Student: Which surface of the target does this binder cover?

Tutor: A largely hydrophobic patch formed by a helix and neighboring strands of a relaxase/mobilization nuclease domain-containing protein from Campylobacter concisus. All structures and effects on binding here are computed, not measured.

Student: The target sequence is: MLVKFLRTYTGGGLGSINYLLNERKAAGTARVIKGDENLTRAIIKGITYKQKTCFGVLSFEEKYDFLTEEQKLKIIKDFERALLGEYMLERTNVLWVEHSDKDGRLELNFLIPKR

The starting 73-residue minibinder is: SLVEILLAIADGMIEFARERLEENPDDDELRDAIAYLEKLRKRLKDLAARNGSEEEVLQIKQQMSKVFFSIIQ

Predicted structure:
């Protein structure tokens, strides 16, 4: 498992959501695995001052189906706890989007609107 | 394990900060943050090698999160 942090787009990260979902969702190579796309968009739109989001990906060499859904959700939960800590975990909205468009390899993308 | 996840996070944080520094080579705060993250990663590796306590690992986690979230603007 490789962790990579990515640059966020200006304007609150709406461009990042579009990147994560638009063409790949229609092709069936992207899906929301955890979190709420509409809620995340609404939070980002509500930010009217200098704003920051954390954007990144968990990259795997293995295919998207080498893990069960439960195993993927456990990795997500453990990663959120490691990155955010217990206090912020309950107070932070995180959108997770699974990609498989690179030769079927598992990628777990995350977007965190920062308070 | 928590330590393995944190080592992967530290690698990602350091790489992100190094890419930012390449674009702004005179950013001393970013350079200091990279040096600190590298020190924390080394402490994590040492703890993993000697089976260090969960409390020691959690302290390093908090320090990593604090410095990284200060530099992701």
């Amino acid at each position: 498992m490789l962790v990579k942090f990515l640059r966020t787009y200006t304007g609150g990260g709406l461009g990042s959501i579009n990147y994560l979902l638009n063409e790949r969702k229609a092709a069936g190579t992207a899906r929301v695995i955890k979190g709420d796309e509409n809620l995340t968009r609404a939070i980002i739109k509500g930010i009217t001052y200098k704003q920051k989001t954390c954007f990144g990906v968990l990259s795997f060499e293995e295919k998207y189906d080498f893990l069960t859904e439960e195993q993927k959700l456990k990795i997500i939960k453990d990663f959120e706890r490691a990155l955010l800590g217990e206090y912020m975990l309950e107070r932070t909205n995180v959108l997770w989007v699974e990609h498989s468009d690179k030769d079927g390899r598992l990628e777990l993308n995350f977007l965190i609107p920062k308070r | 394990s928590l330590v393995e996840i944190l080592l992967a996070i530290a690698d990602g944080m350091i790489e992100f900060a190094r890419e930012r520094l390449e674009e702004n080579p005179d950013d001393d705060e970013l350079r200091d943050a990279i040096a600190y993250l590298e020190k924390l990663r080394k402490r994590l590796k040492d703890l993993a090698a000697r089976n260090g306590s969960e409390e020691e690992v959690l302290q390093i986690k908090q320090q990593m999160s604090k410095v990284f979230f200060s530099i992701i603007q």

How do they meet?

Tutor: On binder helix 1, Ile5 and Ile9 lie against target Phe79 and Ala82, while Met13 and Phe16 cover target Phe5. Binder helix 3 adds Phe68, Phe69 and Ile72. Each design is compared with the parent sequence, the best so far.

Student: Does I9P+F69V make a better or a worse binder?

Tutor: A far worse one, as predicted, with no reliable placement on the target. Binder Ile9 originally touches target Phe5, Phe79, Ala82 and Leu83, and binder Phe69 touches target Cys54, Leu83 and Lys114. Proline may disrupt helix 1 and valine has less reach, but their effects aren't separated.

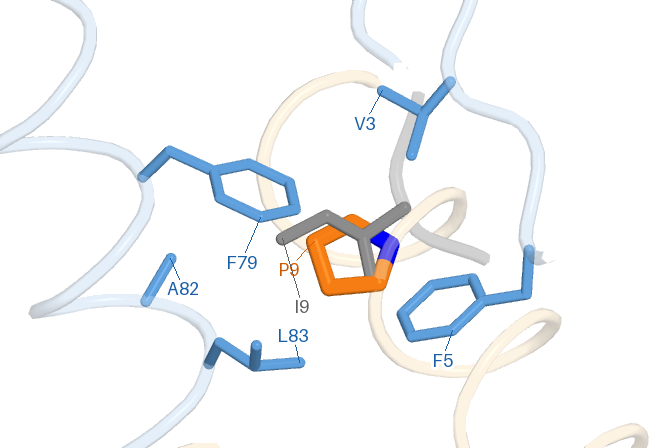
I9P is shown with the old side chain gray, the new one orange, and target residues including Phe5, Phe79 and Leu83 blue. Throughout, dashed lines are the polar contacts of just the one model drawn; the text follows the consensus of the predictions, so the two can differ.

Student: Does G12I bind less well than the parent sequence?

Tutor: Yes, far less well in the prediction. Binder Gly12, in helix 1, just grazes target Val3 and Phe5. No convincing complex emerges with isoleucine, probably because it lacks room against that strand.

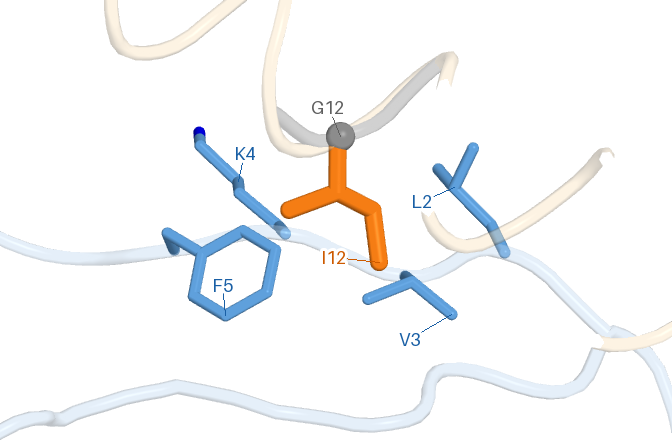
G12I is overlaid on the parent's pose beside target Val3, Lys4 and Phe5.

Student: Does A8I+E23D strengthen, weaken or preserve binding?

Tutor: Preserves it, by this estimate. In binder helix 1, Ala8 hardly reaches the target, whereas isoleucine rests on target Leu2 and Val3. Binder Asp23 keeps glutamate's salt bridge to target Arg7. The added packing brings no evident net benefit.

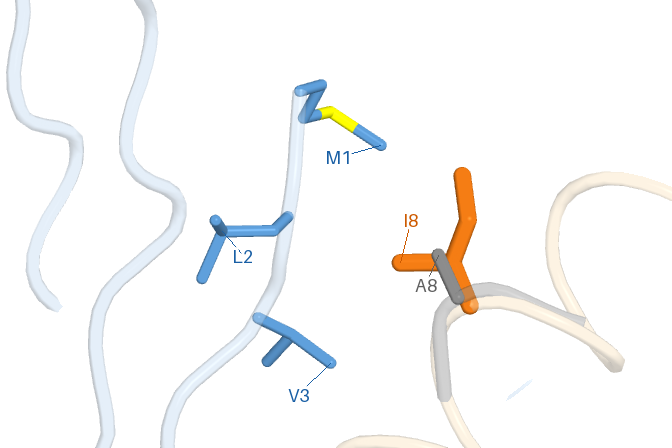
A8I appears beside target Met1, Leu2 and Val3.

Student: True or false: G12S makes a weaker binder.

Tutor: True, it is predicted to be much weaker. Serine presses against target Val3 and Phe5 and hydrogen-bonds to their backbone, while binder Phe69 leaves target Cys54 and Leu83. Even a small side chain here may force the binder to sit differently.

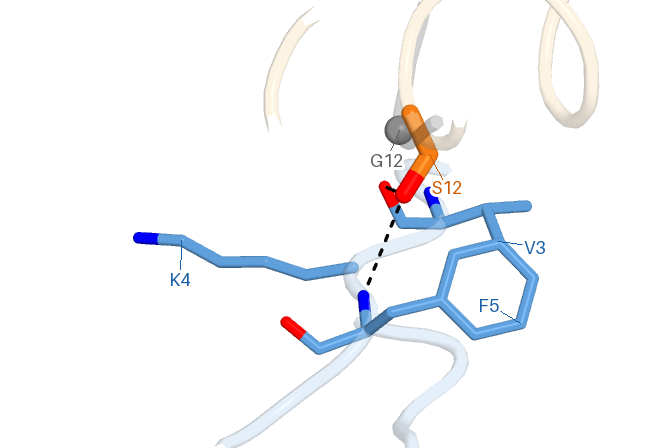
G12S appears beside target Val3, Lys4 and Phe5.

Student: How does D32N look for binding?

Tutor: Unremarkable, with predicted binding about the same. Neither residue at this helix 2 position makes lasting target contact, so the charge probably matters little.

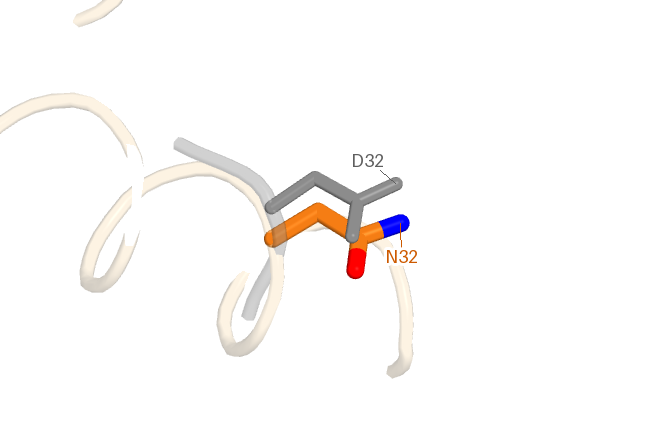
D32N is shown with no target residue close enough to draw.

Student: Would A8D+F68K be a gain or a loss?

Tutor: Neither, as modelled. Binder Asp8 meets target Val3, and position 68 trades packing against target Phe5 for a hydrogen bond to the backbone of target Leu83. Binder Ser65 loses its bond to that backbone, but Lys61 gains others nearby, so the changes may cancel.

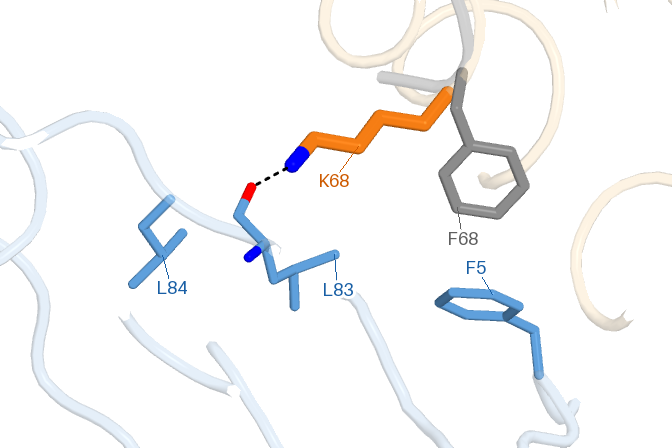
F68K appears with target Phe5, Leu83 and Leu84.

Student: Is A8V+F69M a better or a worse binder?

Tutor: Neither; predicted binding stays comparable. Binder Val8 reaches target Leu2 and Val3. Binder Met69 gives up the ring's contacts with target Cys54 and Leu83 but lies along target Lys52 and Lys114, perhaps compensating.

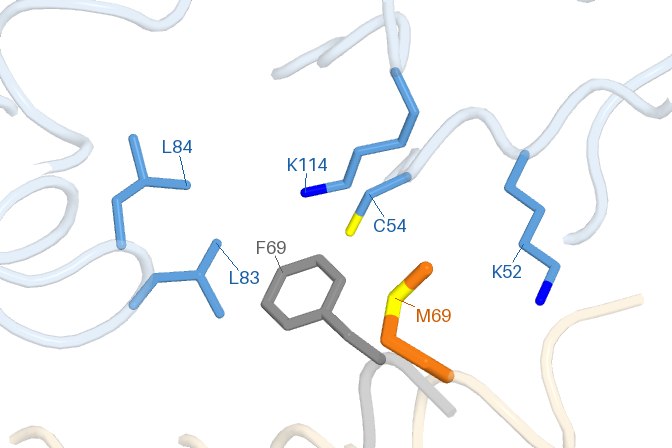
F69M appears with target Lys52, Cys54, Leu83 and Lys114.

Student: Does I5L bind less well than the parent sequence?

Tutor: No, it is predicted to bind better, and becomes the parent sequence. Leucine touches the same target residues, Asp78, Phe79 and Ala82. Its different branching may reseat the binder: Phe68 gains target Cys54 and Leu83, and Phe69 moves from target Cys54 to Leu84, although binder Leu2 and Leu6 leave target Ala82.

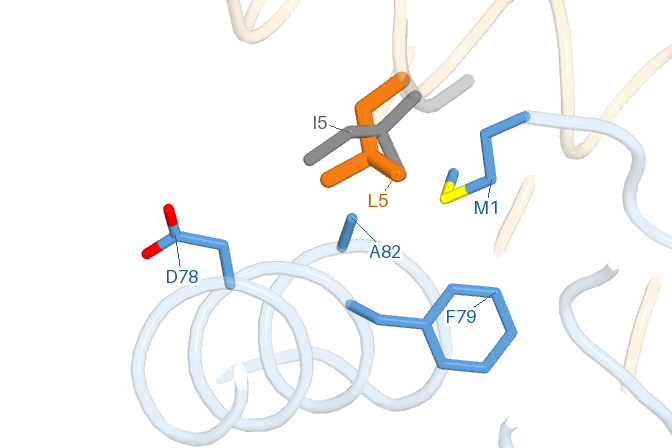
I5L appears with target Asp78, Phe79 and Ala82.

Student: What is your estimate for L5I+I72E: stronger, weaker or preserved binding?

Tutor: Weaker, by this estimate. Binder position 72 exchanges packing on target Cys54 and Lys114 for a salt bridge with that lysine. Undoing the leucine swap could explain the decline, so glutamate isn't necessarily at fault.

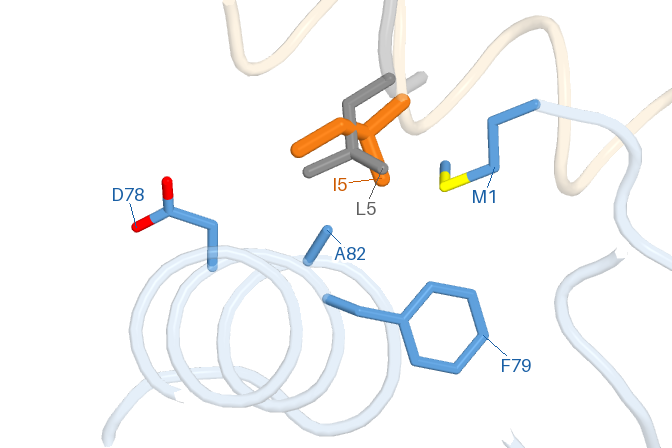
L5I appears with target Asp78, Phe79 and Ala82.

Student: True or false: A8E+E15Y weakens binding.

Tutor: True, in the prediction. Binder Glu8 only brushes the target's first residues, and Tyr15, also in helix 1, loses glutamate's faint contact with target Lys4. These local changes explain little, though binder Phe68 also loses target Cys54 and Leu83.

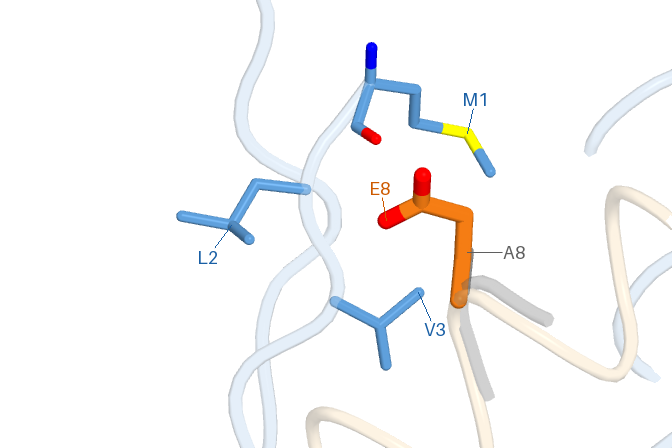
A8E appears beside target Met1, Leu2 and Val3.

Student: How does L5Q+E23D look?

Tutor: Very poor; computed binding deteriorates sharply. Binder Gln5 keeps target Ala82 but loses Asp78 and Phe79, while binder Asp23 still pairs with target Arg7. Since E23D is tolerated alongside A8I, the likelier cause is a polar amide on a hydrophobic patch.

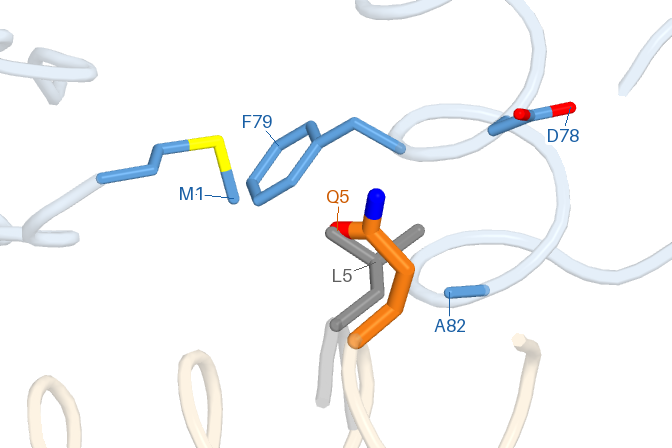
L5Q appears with target Asp78, Phe79 and Ala82.

Student: Would L5M be a gain or a loss?

Tutor: Neither is predicted. Methionine keeps leucine's contacts and adds target Met1, though helix 3 sheds some packing. The site seems to accept another flexible hydrophobic residue, but leucine stays.

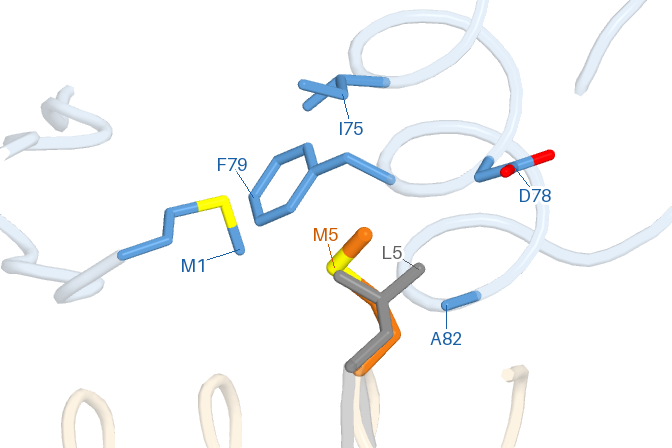
L5M appears with target Met1, Asp78, Phe79 and Ala82.

Student: Does A8K+I71L make a better or a worse binder?

Tutor: A better one, as computed, and both swaps join Leu5 in the parent sequence. Binder Lys8 lies against target Met1, which alanine only skims. Position 71, in helix 3, has no persistent target contact before or after. Binder Lys61 gains a hydrogen bond to the backbone of target Arg81, and binder Phe68 reaches target Ile112. Neither swap can take sole credit.

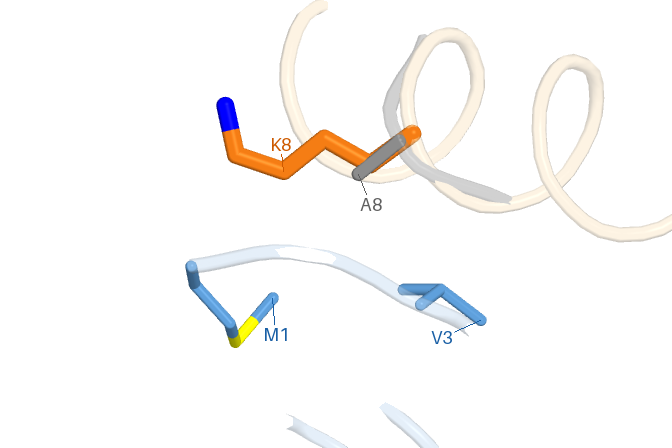
A8K appears beside target Met1 and Val3.

Student: Does G12Q+F68Y bind less well than this parent sequence?

Tutor: Yes, far less well, by prediction. Like serine, binder Gln12 hydrogen-bonds to the backbone of target Val3 and Phe5. Binder Tyr68 keeps target Phe5, Cys54 and Leu83 but loses Leu84 and Ile112. Crowding at position 12 fits the other glycine replacements, though tyrosine may contribute.

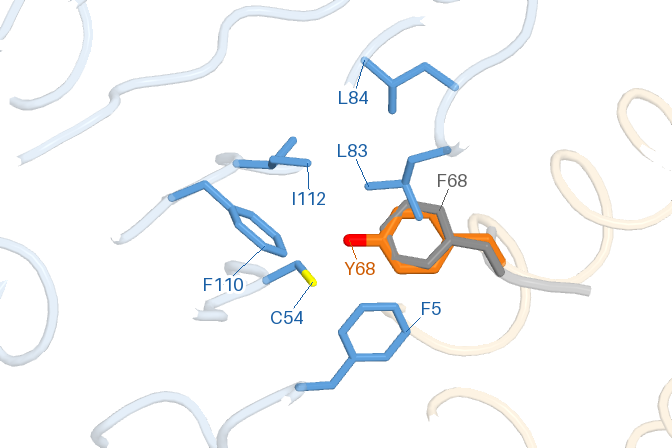
F68Y appears with target Phe5, Cys54, Leu83, Leu84 and Ile112.

Student: Would E23D+R31K strengthen, weaken or preserve binding?

Tutor: It is expected to preserve it. The shorter acid still reaches target Arg7, and binder position 31, in helix 2, stays positive without engaging the target.

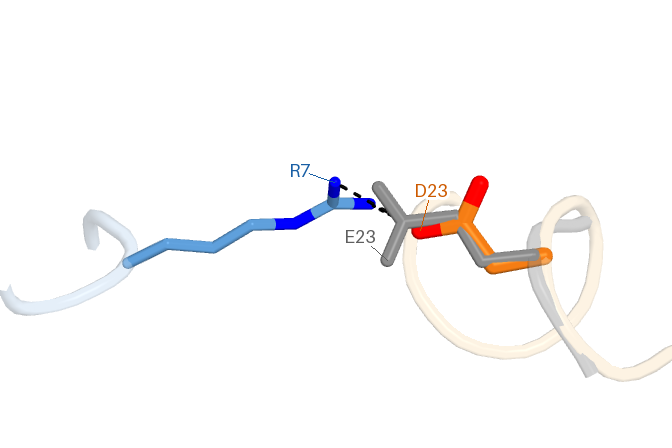
E23D appears with target Arg7.

Student: True or false: L58W+F69L makes a weaker binder.

Tutor: True, and the predicted drop is large. Binder Phe69 rests on target Leu84 and Met88, whereas leucine merely grazes target Lys114. That lost packing may matter. Position 58 holds no target contact either way, but bulky tryptophan could disturb helix 3.

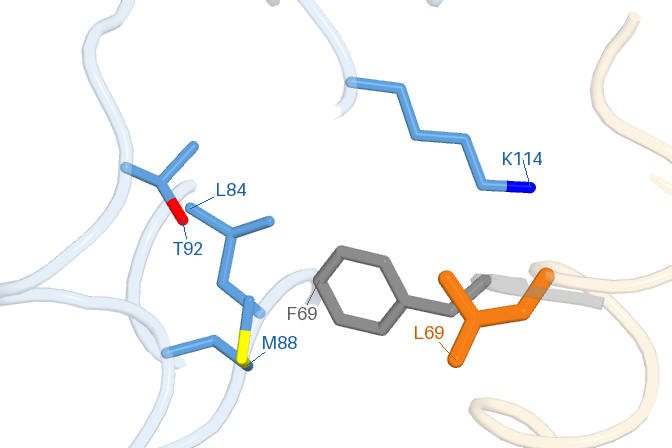
F69L appears with target Leu84, Met88 and Lys114.

Student: How does F16W+F68E look?

Tutor: Unremarkable; modelled binding barely shifts. Binder Trp16 covers target Phe5 as phenylalanine does. Binder Glu68 loses target Phe5, Leu84 and Ile112, but gains a salt bridge and a backbone hydrogen bond with target Lys114, which may offset the loss.

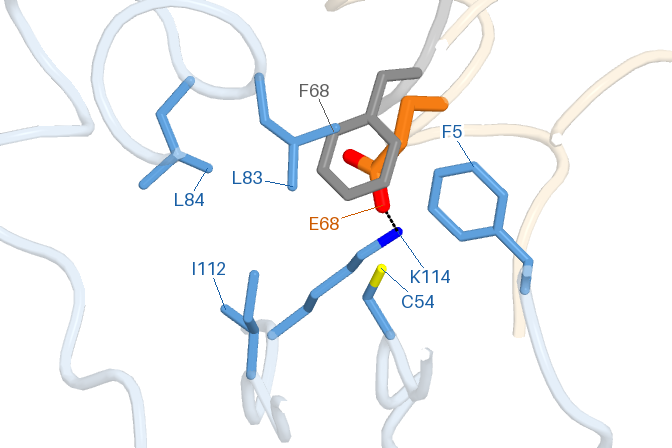
F68E appears with target Phe5, Cys54, Leu83 and Lys114.

Student: Would F68M+F69L be a gain or a loss?

Tutor: A predicted loss. Binder Met68 retains only target Phe5, and binder Leu69 meets target Lys114 instead of Leu84 and Met88. Removing both rings probably leaves this hydrophobic surface less well covered.

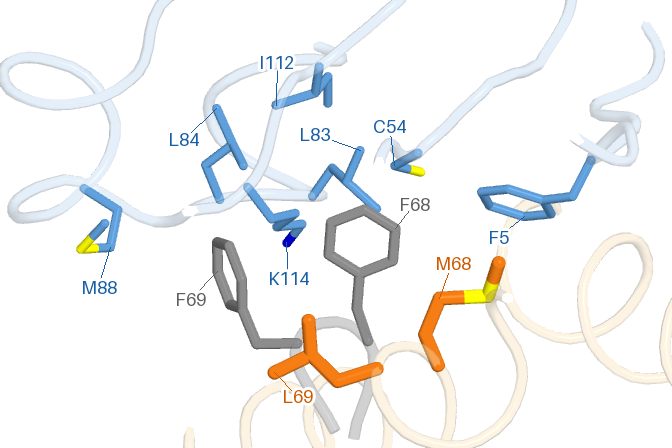
F68M+F69L appears with target Phe5, Leu84, Met88 and Lys114.

Student: Is F68M alone better or worse?

Tutor: Worse, as predicted. Methionine keeps target Phe5 and Leu83 but loses Cys54, Leu84 and Ile112, and binder Phe69 slips off target Leu84 and Met88. Unlike lysine or glutamate here, it adds no polar bond in return, which may explain the difference.

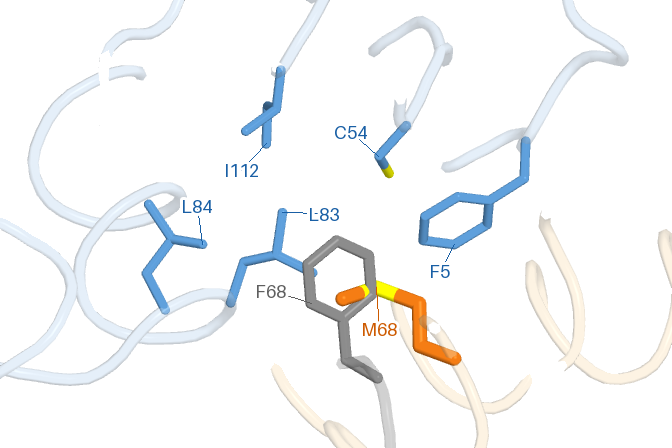
F68M appears with target Phe5, Cys54, Leu83, Leu84 and Ile112.

Student: Which design is best overall?

Tutor: I5L+A8K+I71L, which has a confidently modelled interface and is predicted to bind better than the start: SLVELLLKIADGMIEFARERLEENPDDDELRDAIAYLEKLRKRLKDLAARNGSEEEVLQIKQQMSKVFFSLIQ

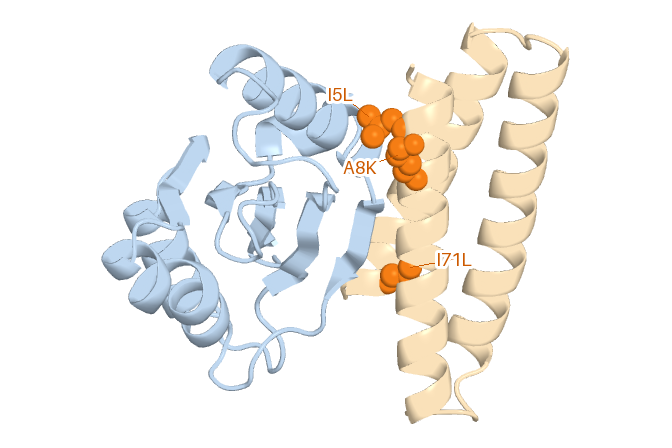
The whole complex shows the target pale blue and the binder pale orange, with the I5L, A8K and I71L side chains as orange spheres.

Student: What does this target want from a binder?

Tutor: The predictions favor a hydrophobic face on helix 1: leucine or methionine at position 5 and Ile9 against target Phe79 and Ala82, with Met13 and an aromatic residue at 16 over target Phe5. They favor glycine at 12, beside the target strand, and accept either acid at 23 opposite target Arg7. Binder Lys8 and Leu71 are favored as a pair.

On helix 3, the preferred design has Phe68 spanning target Phe5, Cys54, Leu83, Leu84 and Ile112, with binder Phe69 on target Leu84 and Met88. Binder Ile72 covers target Cys54, while binder Lys61 and Ser65 hydrogen-bond to the target backbone. Charged residues at 68 hold level in paired swaps where they find a polar partner.

The predictions argue against replacing binder Gly12, even to gain hydrogen bonds, and against methionine at 68. From combined swaps, and so less certainly, they also disfavor proline at 9, glutamine at 5, and valine or leucine at 69.